The target is a NUDIX domain-containing protein from Halobacteria: MAGTDDAAETNDDAIRVTARGVVTREEDDGRRGDGDSDEELLVERERDPAGEAFYRPLGGGVEFGEHSRDALRREFREELGVELAAISSLGTYEDVFTVAGETQHEVWRLYEADIAASWPYEEDAFTATEPETGEEIACVWKSVGELEGDGETFYPAAALSDL

The starting binder is a nanobody (VHH): QVQLQESGGGLVQAGGSLRLSCAASGSLYDNYVLTWYRQAPGKQREWVATMVLSGTKKYASSVEGRFTLSRDNAKNTVYLQMNSLKPEDTAVYYCNLDTSTDDYWGQGTQVTVSS

Co-folded model of the target and the binder:
């Protein structure tokens, strides 16, 4: 425990592990006209402290003693009231970054998954709710091309090229 | 290691019924989800129905009211009772078992509904 005597500088560092579900749907061919990989990803739209939008797959933190697949199911149940099926690993990503002056260390466990409900696939946008805070989570369908566009930010960024 | 075997498919007239079975061999975990999918030729696979260990059952809107999930824990088998069958229900039906650590697929059983 090497640190200063000042408790306010803290040694409360933790590596956060999250499970995120990449849920896809097929977009209508006629709209785009290219006809092949017109798949859209379900993403949540968030804002950083500067007010700029960024996107990530739905999911959340893995709790101690919980398998990451089970965390993924729990997060979708909590936020959307839906069950997941056909969960398949896409890989693990890691980043060290800064939010509001604090170093964050995050490991993303990404999964492909289906939602076992029809309604999310039938809406172009909808709102989920974090049950503990009541915070609304904006959910939208976006293609990889849209997420790579100017001014758009997707986390984890390295996963986007693998999708 | 789990292996899944679907059975109970066949040819049936519109308005008829079939019961599909998905039998699991090997060890099952407490946290599992069993899902039926179907795939018609030239189409993407389609979610049909899902059962979780708690007993919660969810159905696609196209089959709700006509299809019913049930299970026999002594036989490690989940059933899909399909009533009031329509020609658009024609497909290969697959079961998927999703556990805490892995997912598993069966090989499929053909359902054909004649008009």

Residues are numbered sequentially along each chain, without an antibody numbering scheme. All structures and binding effects here are computed predictions, not experimental findings.

The site includes a largely nonpolar stretch of the target, A85, A86 and I87, and a helix bearing the charged R69, D70 and R73. The binder's CDR3 loop spans both, while its framework and CDR2 meet target residues around D114 and A116. Each variant is made from, and compared with, the best design so far, called the parent sequence.

Q: How does N96I affect binding to the target?

A: It is predicted to erode binding severely. In the parent sequence, N96 of CDR3 rests against target A86, but the variant has no reliable bound pose. Isoleucine might seem a natural partner for alanine, yet its branched shape or lack of a polar amide may fit poorly here.

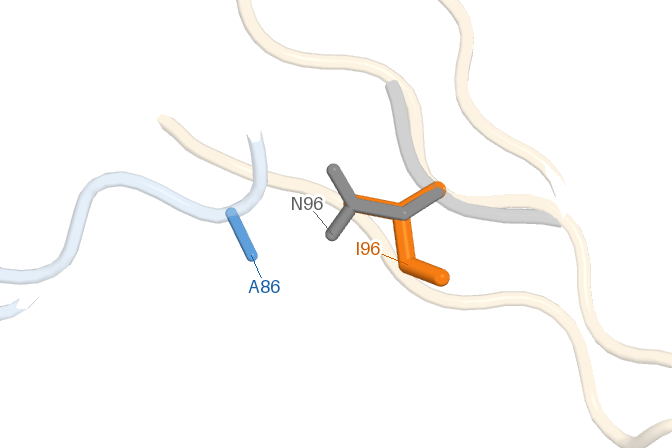
N96I near target A86, overlaid on the parent's pose, with the old side chain gray, the new one orange and the target blue. These views use one predicted model apiece and draw its polar contacts as dashes; the text follows the consensus of the predictions, so the two can differ.

Q: Is the variant with Y32W and D102G a stronger binder?

A: Yes, it is predicted to be stronger, and it becomes the parent sequence. Position 32 in CDR1 makes no lasting target contact with either ring, and position 102 in CDR3 only grazes target R69 before and after. These contacts do not explain the gain, and neither change can be credited alone.

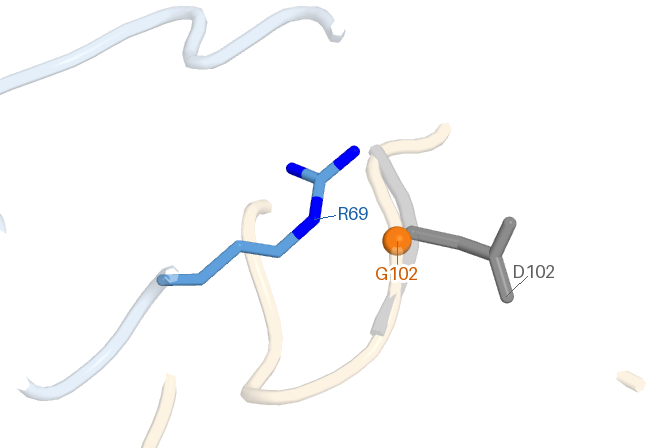
D102G beside target R69.

Q: Do T99I and T101S together hurt or help binding?

A: They hurt predicted binding. In CDR3, the backbone of T99 hydrogen-bonds to target R73, and T101 lies against target H67. Their replacements keep only glancing contact with the helix. Binder D98 gains a salt bridge to target R69, apparently too little to compensate.

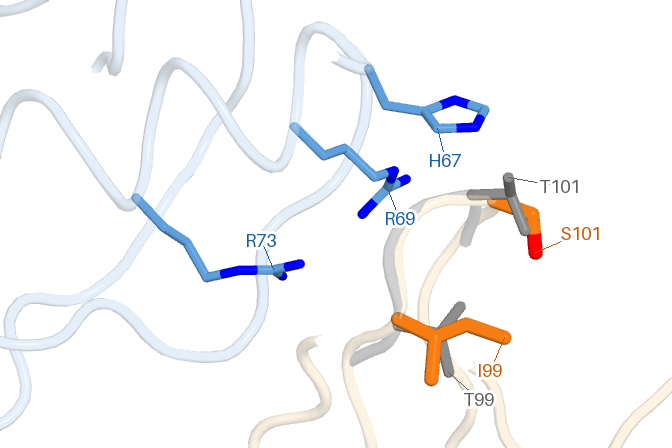
T99I and T101S with target H67, R69 and R73.

Q: I need a binder at least as good as the parent sequence. Does the variant with D98H and D103E clear that bar?

A: No, it is predicted to fall far short. In the current parent sequence, D98 nestles against target A86 and I87 and hydrogen-bonds to their backbone, while D103, also in CDR3, hardly reaches the target. The variant cannot be placed with confidence. A bulky histidine may be unable to reproduce those bonds, though the two changes are not separated.

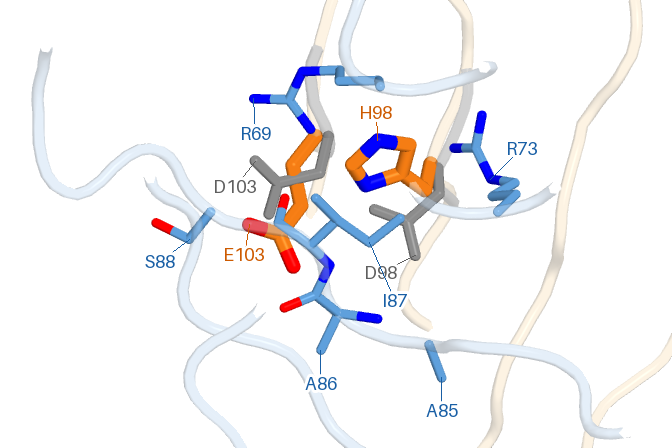
D98H and D103E overlaid on the parent's pose, near target R69, A86, I87 and S88.

Q: How does N96T with D98E look for binding?

A: Poor; predicted binding deteriorates sharply. Binder N96 and D98 both sit against target A86, and no dependable pose emerges once they are replaced. Both changes are chemically mild, so the trouble may be shape: threonine branches near the backbone, and glutamate carries its charge farther out.

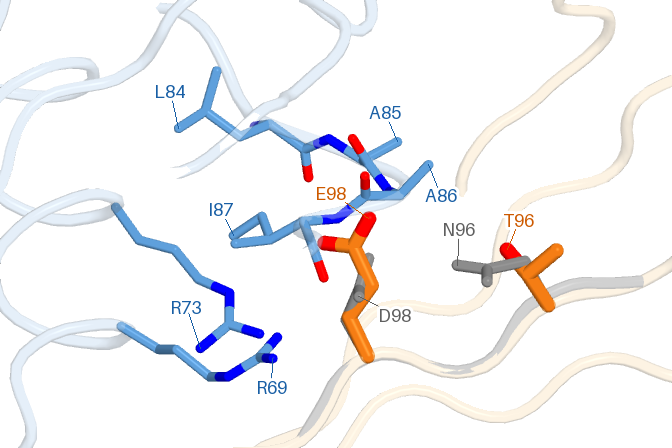
N96T and D98E overlaid on the parent's pose, near target A85, A86 and I87.

Q: Would you keep the variant with D98T and T99A or drop it?

A: Drop it; modelled binding suffers badly. Binder D98 bonds to the backbone of target A86 and I87, and T99 to target R73, whereas the variant finds no convincing pose. Alanine could in principle keep the backbone bond that T99 makes, so suspicion leans toward the loss of aspartate, without proof.

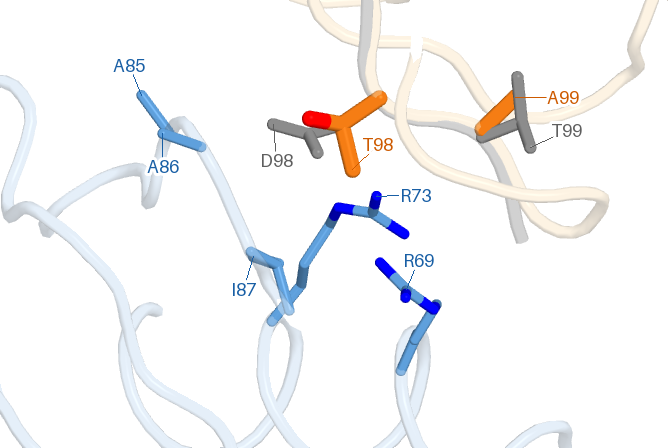
D98T and T99A overlaid on the parent's pose, near target R73, A86 and I87.

Q: What does D103S do to binding?

A: It boosts predicted binding and is carried forward. Serine, like the aspartate it replaces, only skims the target near R69 and I87, but binder N96 gains a hydrogen bond to the backbone of target A86. A smaller, uncharged residue may let CDR3 settle better against this nonpolar stretch.

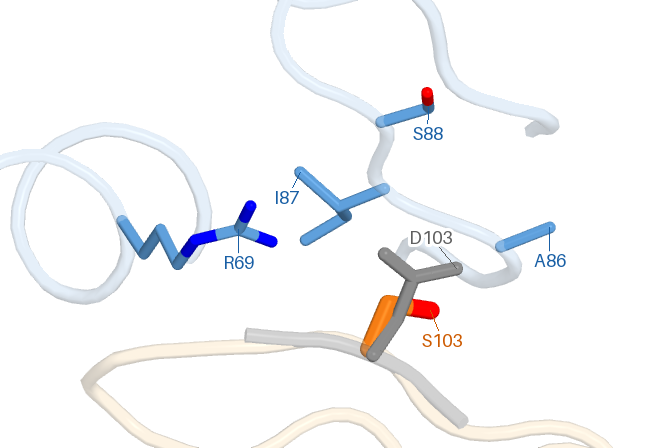
D103S with target R69, A86, I87 and S88.

Q: Is the T35A variant a stronger binder?

A: No, it is predicted to be much weaker. T35 in CDR1 fits against target A85, which alanine scarcely reaches, and binder T101 also loses its contact with target H67. Because A85 is so small, the binder probably has to supply the bulk that closes the gap.

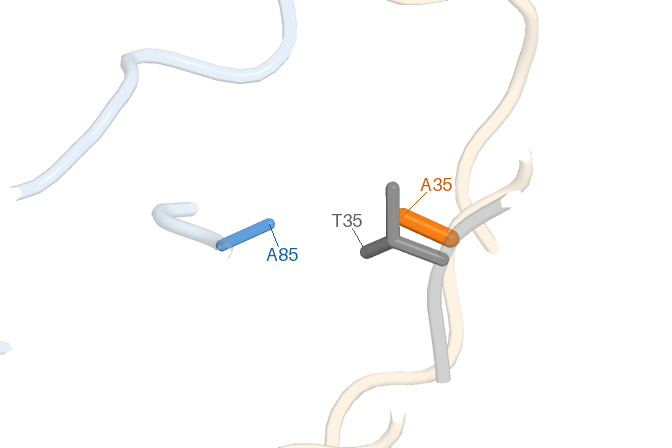
T35A beside target A85.

Q: Does pairing D98E with G102Q help or hurt?

A: It hurts computed binding. E98 keeps the hydrogen bonds to the backbone of target A86 and I87 and adds a salt bridge to target R69, which position 102 still only brushes. However, binder N96 no longer packs against target A86, nor binder S100 against target H67. The longer acid may displace its neighbours, although G102Q could contribute.

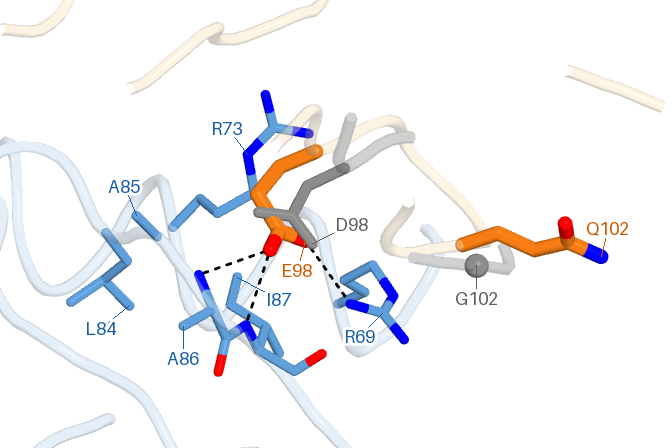
D98E and G102Q with target R69, A85, A86 and I87.

Q: Is the variant with T101Y and G102Q at least as good as the parent sequence?

A: Yes, it roughly matches it in predicted binding, though neither change is carried forward. Y101 leans on target H67 as threonine does and adds a bond from its backbone to target R69, while position 102 stays marginal. This tolerance suggests that D98E is the costlier change in the previous variant.

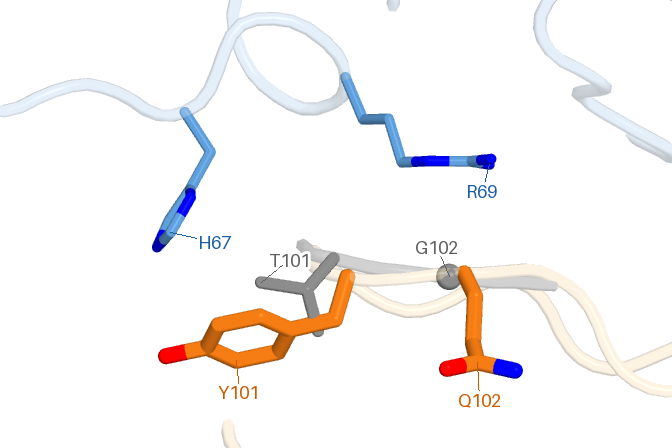
T101Y and G102Q with target H67 and R69.

Q: How do S54D and K58T look for binding?

A: Promising: predicted binding improves, and both CDR2 changes enter the parent sequence. Position 54 has no stable target contact either way. The long, flexible K58 merely grazes target A116, whereas T58 hydrogen-bonds to that residue's backbone. This bond is a plausible source of the gain, but neither change is tested alone.

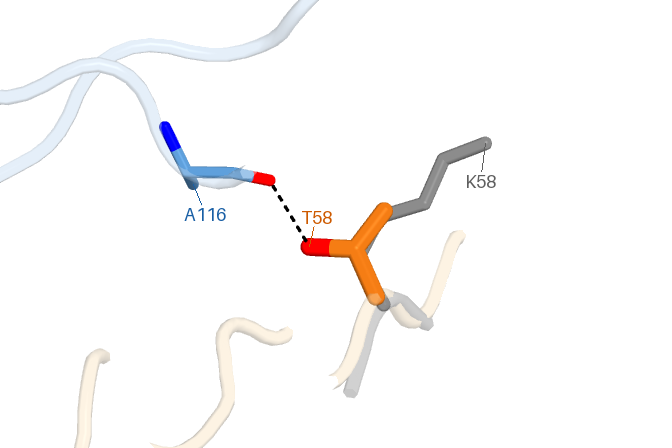
K58T beside target A116.

Q: Would you keep or drop the variant with S100R and S103Y?

A: Drop it; binding is expected to suffer greatly. In CDR3, R100 trades serine's hydrogen bond with target D70 for a salt bridge, and Y103 turns a light touch into packing against target A86 and S88. Other contacts form along the helix, but binder N96 and T99 lose their hydrogen bonds to target A86 and R73, and binder W105 comes away from A86. The larger side chains seem to gain contacts by disturbing more valuable ones.

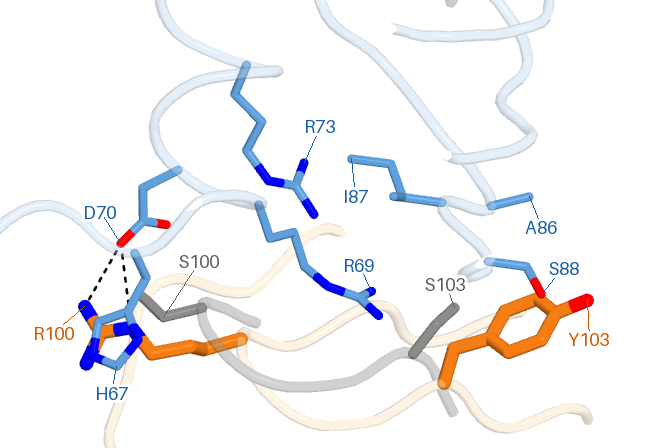
S100R and S103Y with target H67, D70, A86 and S88.

Q: How do N31M and D98L together change binding?

A: They are predicted to erode it severely. N31 in CDR1 only brushes target D70 and R73, while D98 bonds to the backbone of target A86 and I87. The variant has no trustworthy pose. Leucine resembles aspartate in shape but its side chain cannot hydrogen-bond, a likely cause that these paired changes cannot confirm.

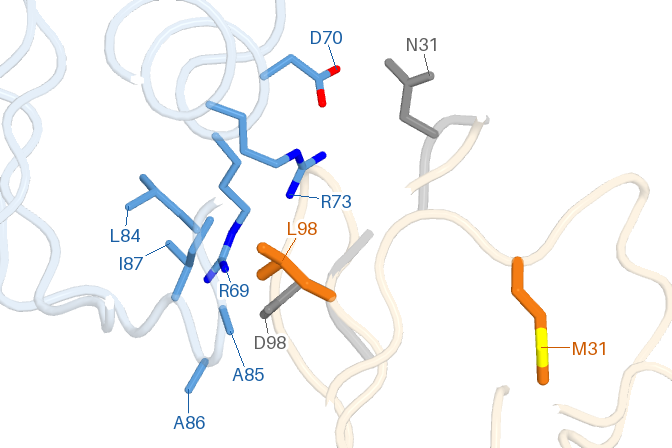
N31M and D98L overlaid on the parent's pose, near target D70, R73, A86 and I87.

Q: Does S100R alone make a stronger binder?

A: No, the prediction is a far weaker one. Arginine keeps serine's contact with target H67 and again forms a salt bridge with target D70, and binder T99 again loses its backbone bond to target R73. This change is thus damaging even without S103Y, perhaps because its bulk shifts the loop or its charge repels the helix's arginines.

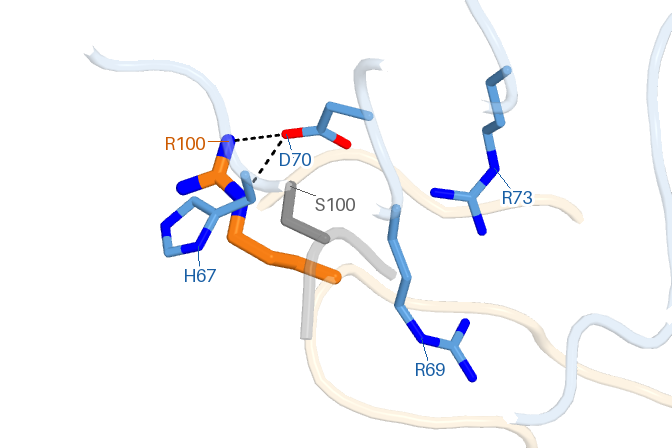
S100R with target H67, R69, D70 and R73.

Q: Does S103R hurt or help binding?

A: It hurts modelled binding. Where serine makes only light contact, arginine presses against target A86 and S88, and binder D98, T99 and G102 all gain interactions with target R69. The added contacts do not explain the decline, though it fits a preference for a small residue at 103.

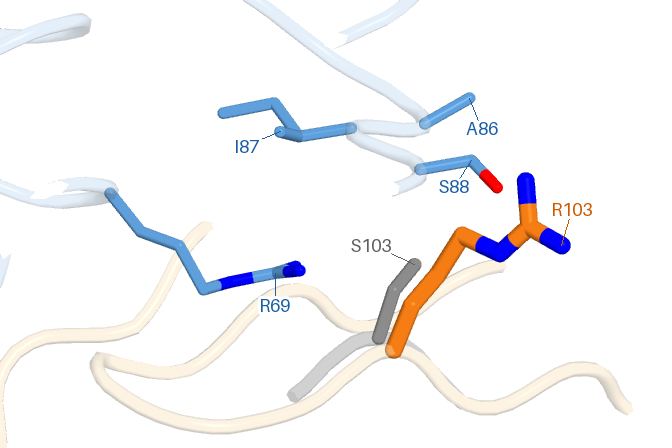
S103R with target R69, A86, I87 and S88.

Q: If the parent sequence is the bar, does T99N meet it?

A: Yes, it is predicted to bind about as well, and the parent sequence stays as it is. The backbone bond from position 99 to target R73 fades to a slight touch, while binder N31 gains a hydrogen bond to target D70. One may offset the other.

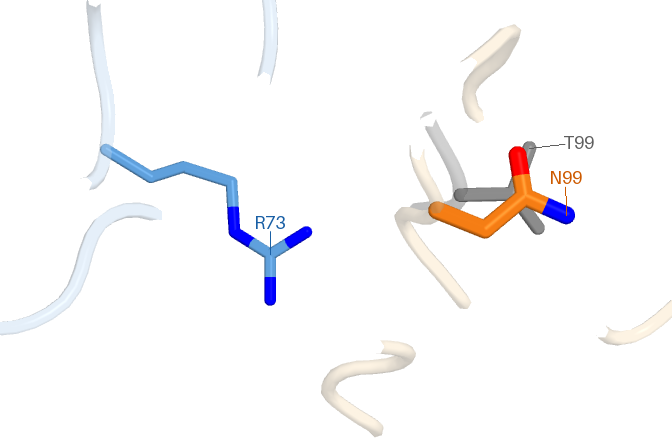
T99N beside target R73.

The best design carries Y32W, S54D, K58T, D102G and D103S, and is predicted to bind far better than the starting nanobody, with a confidently modelled interface. Its sequence is: QVQLQESGGGLVQAGGSLRLSCAASGSLYDNWVLTWYRQAPGKQREWVATMVLDGTKTYASSVEGRFTLSRDNAKNTVYLQMNSLKPEDTAVYYCNLDTSTGSYWGQGTQVTVSS

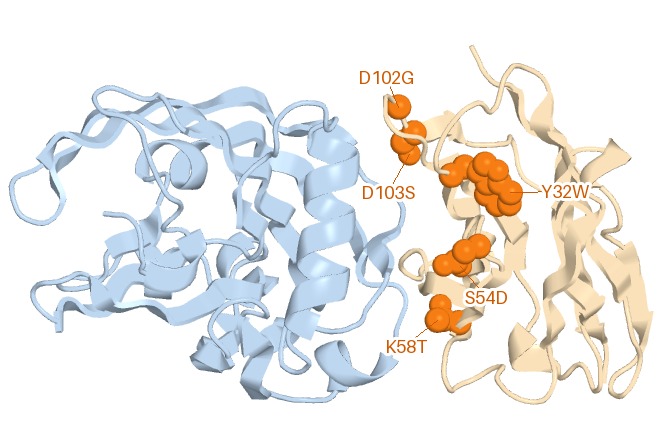
The final complex, with the target pale blue, the binder pale orange and the side chains that differ from the start as orange spheres.

The predictions favor a binder that fits closely around target A85, A86 and I87. That means threonine at binder position 35 for packing, and asparagine at 96 and aspartate at 98 as short polar partners for the target's backbone. At the helix, they favor a small serine at 100 beside target H67 and D70, and accept threonine or asparagine at 99 and threonine or tyrosine at 101. Serine does best of the residues tried at 103. Threonine at 58 adds a bond to the backbone of target A116, although its benefit is seen only alongside S54D. Framework residues Y37, R45 and W47 hold the target's D114 to A117 region, but no variant tests them.

The changes to avoid, by these predictions, are trimming T35, replacing N96 or D98, and putting large side chains at 100 or 103. Several variants gain a salt bridge to the charged helix and still lose predicted binding, so preserving the fit of CDR3 appears to matter more than adding charge pairs.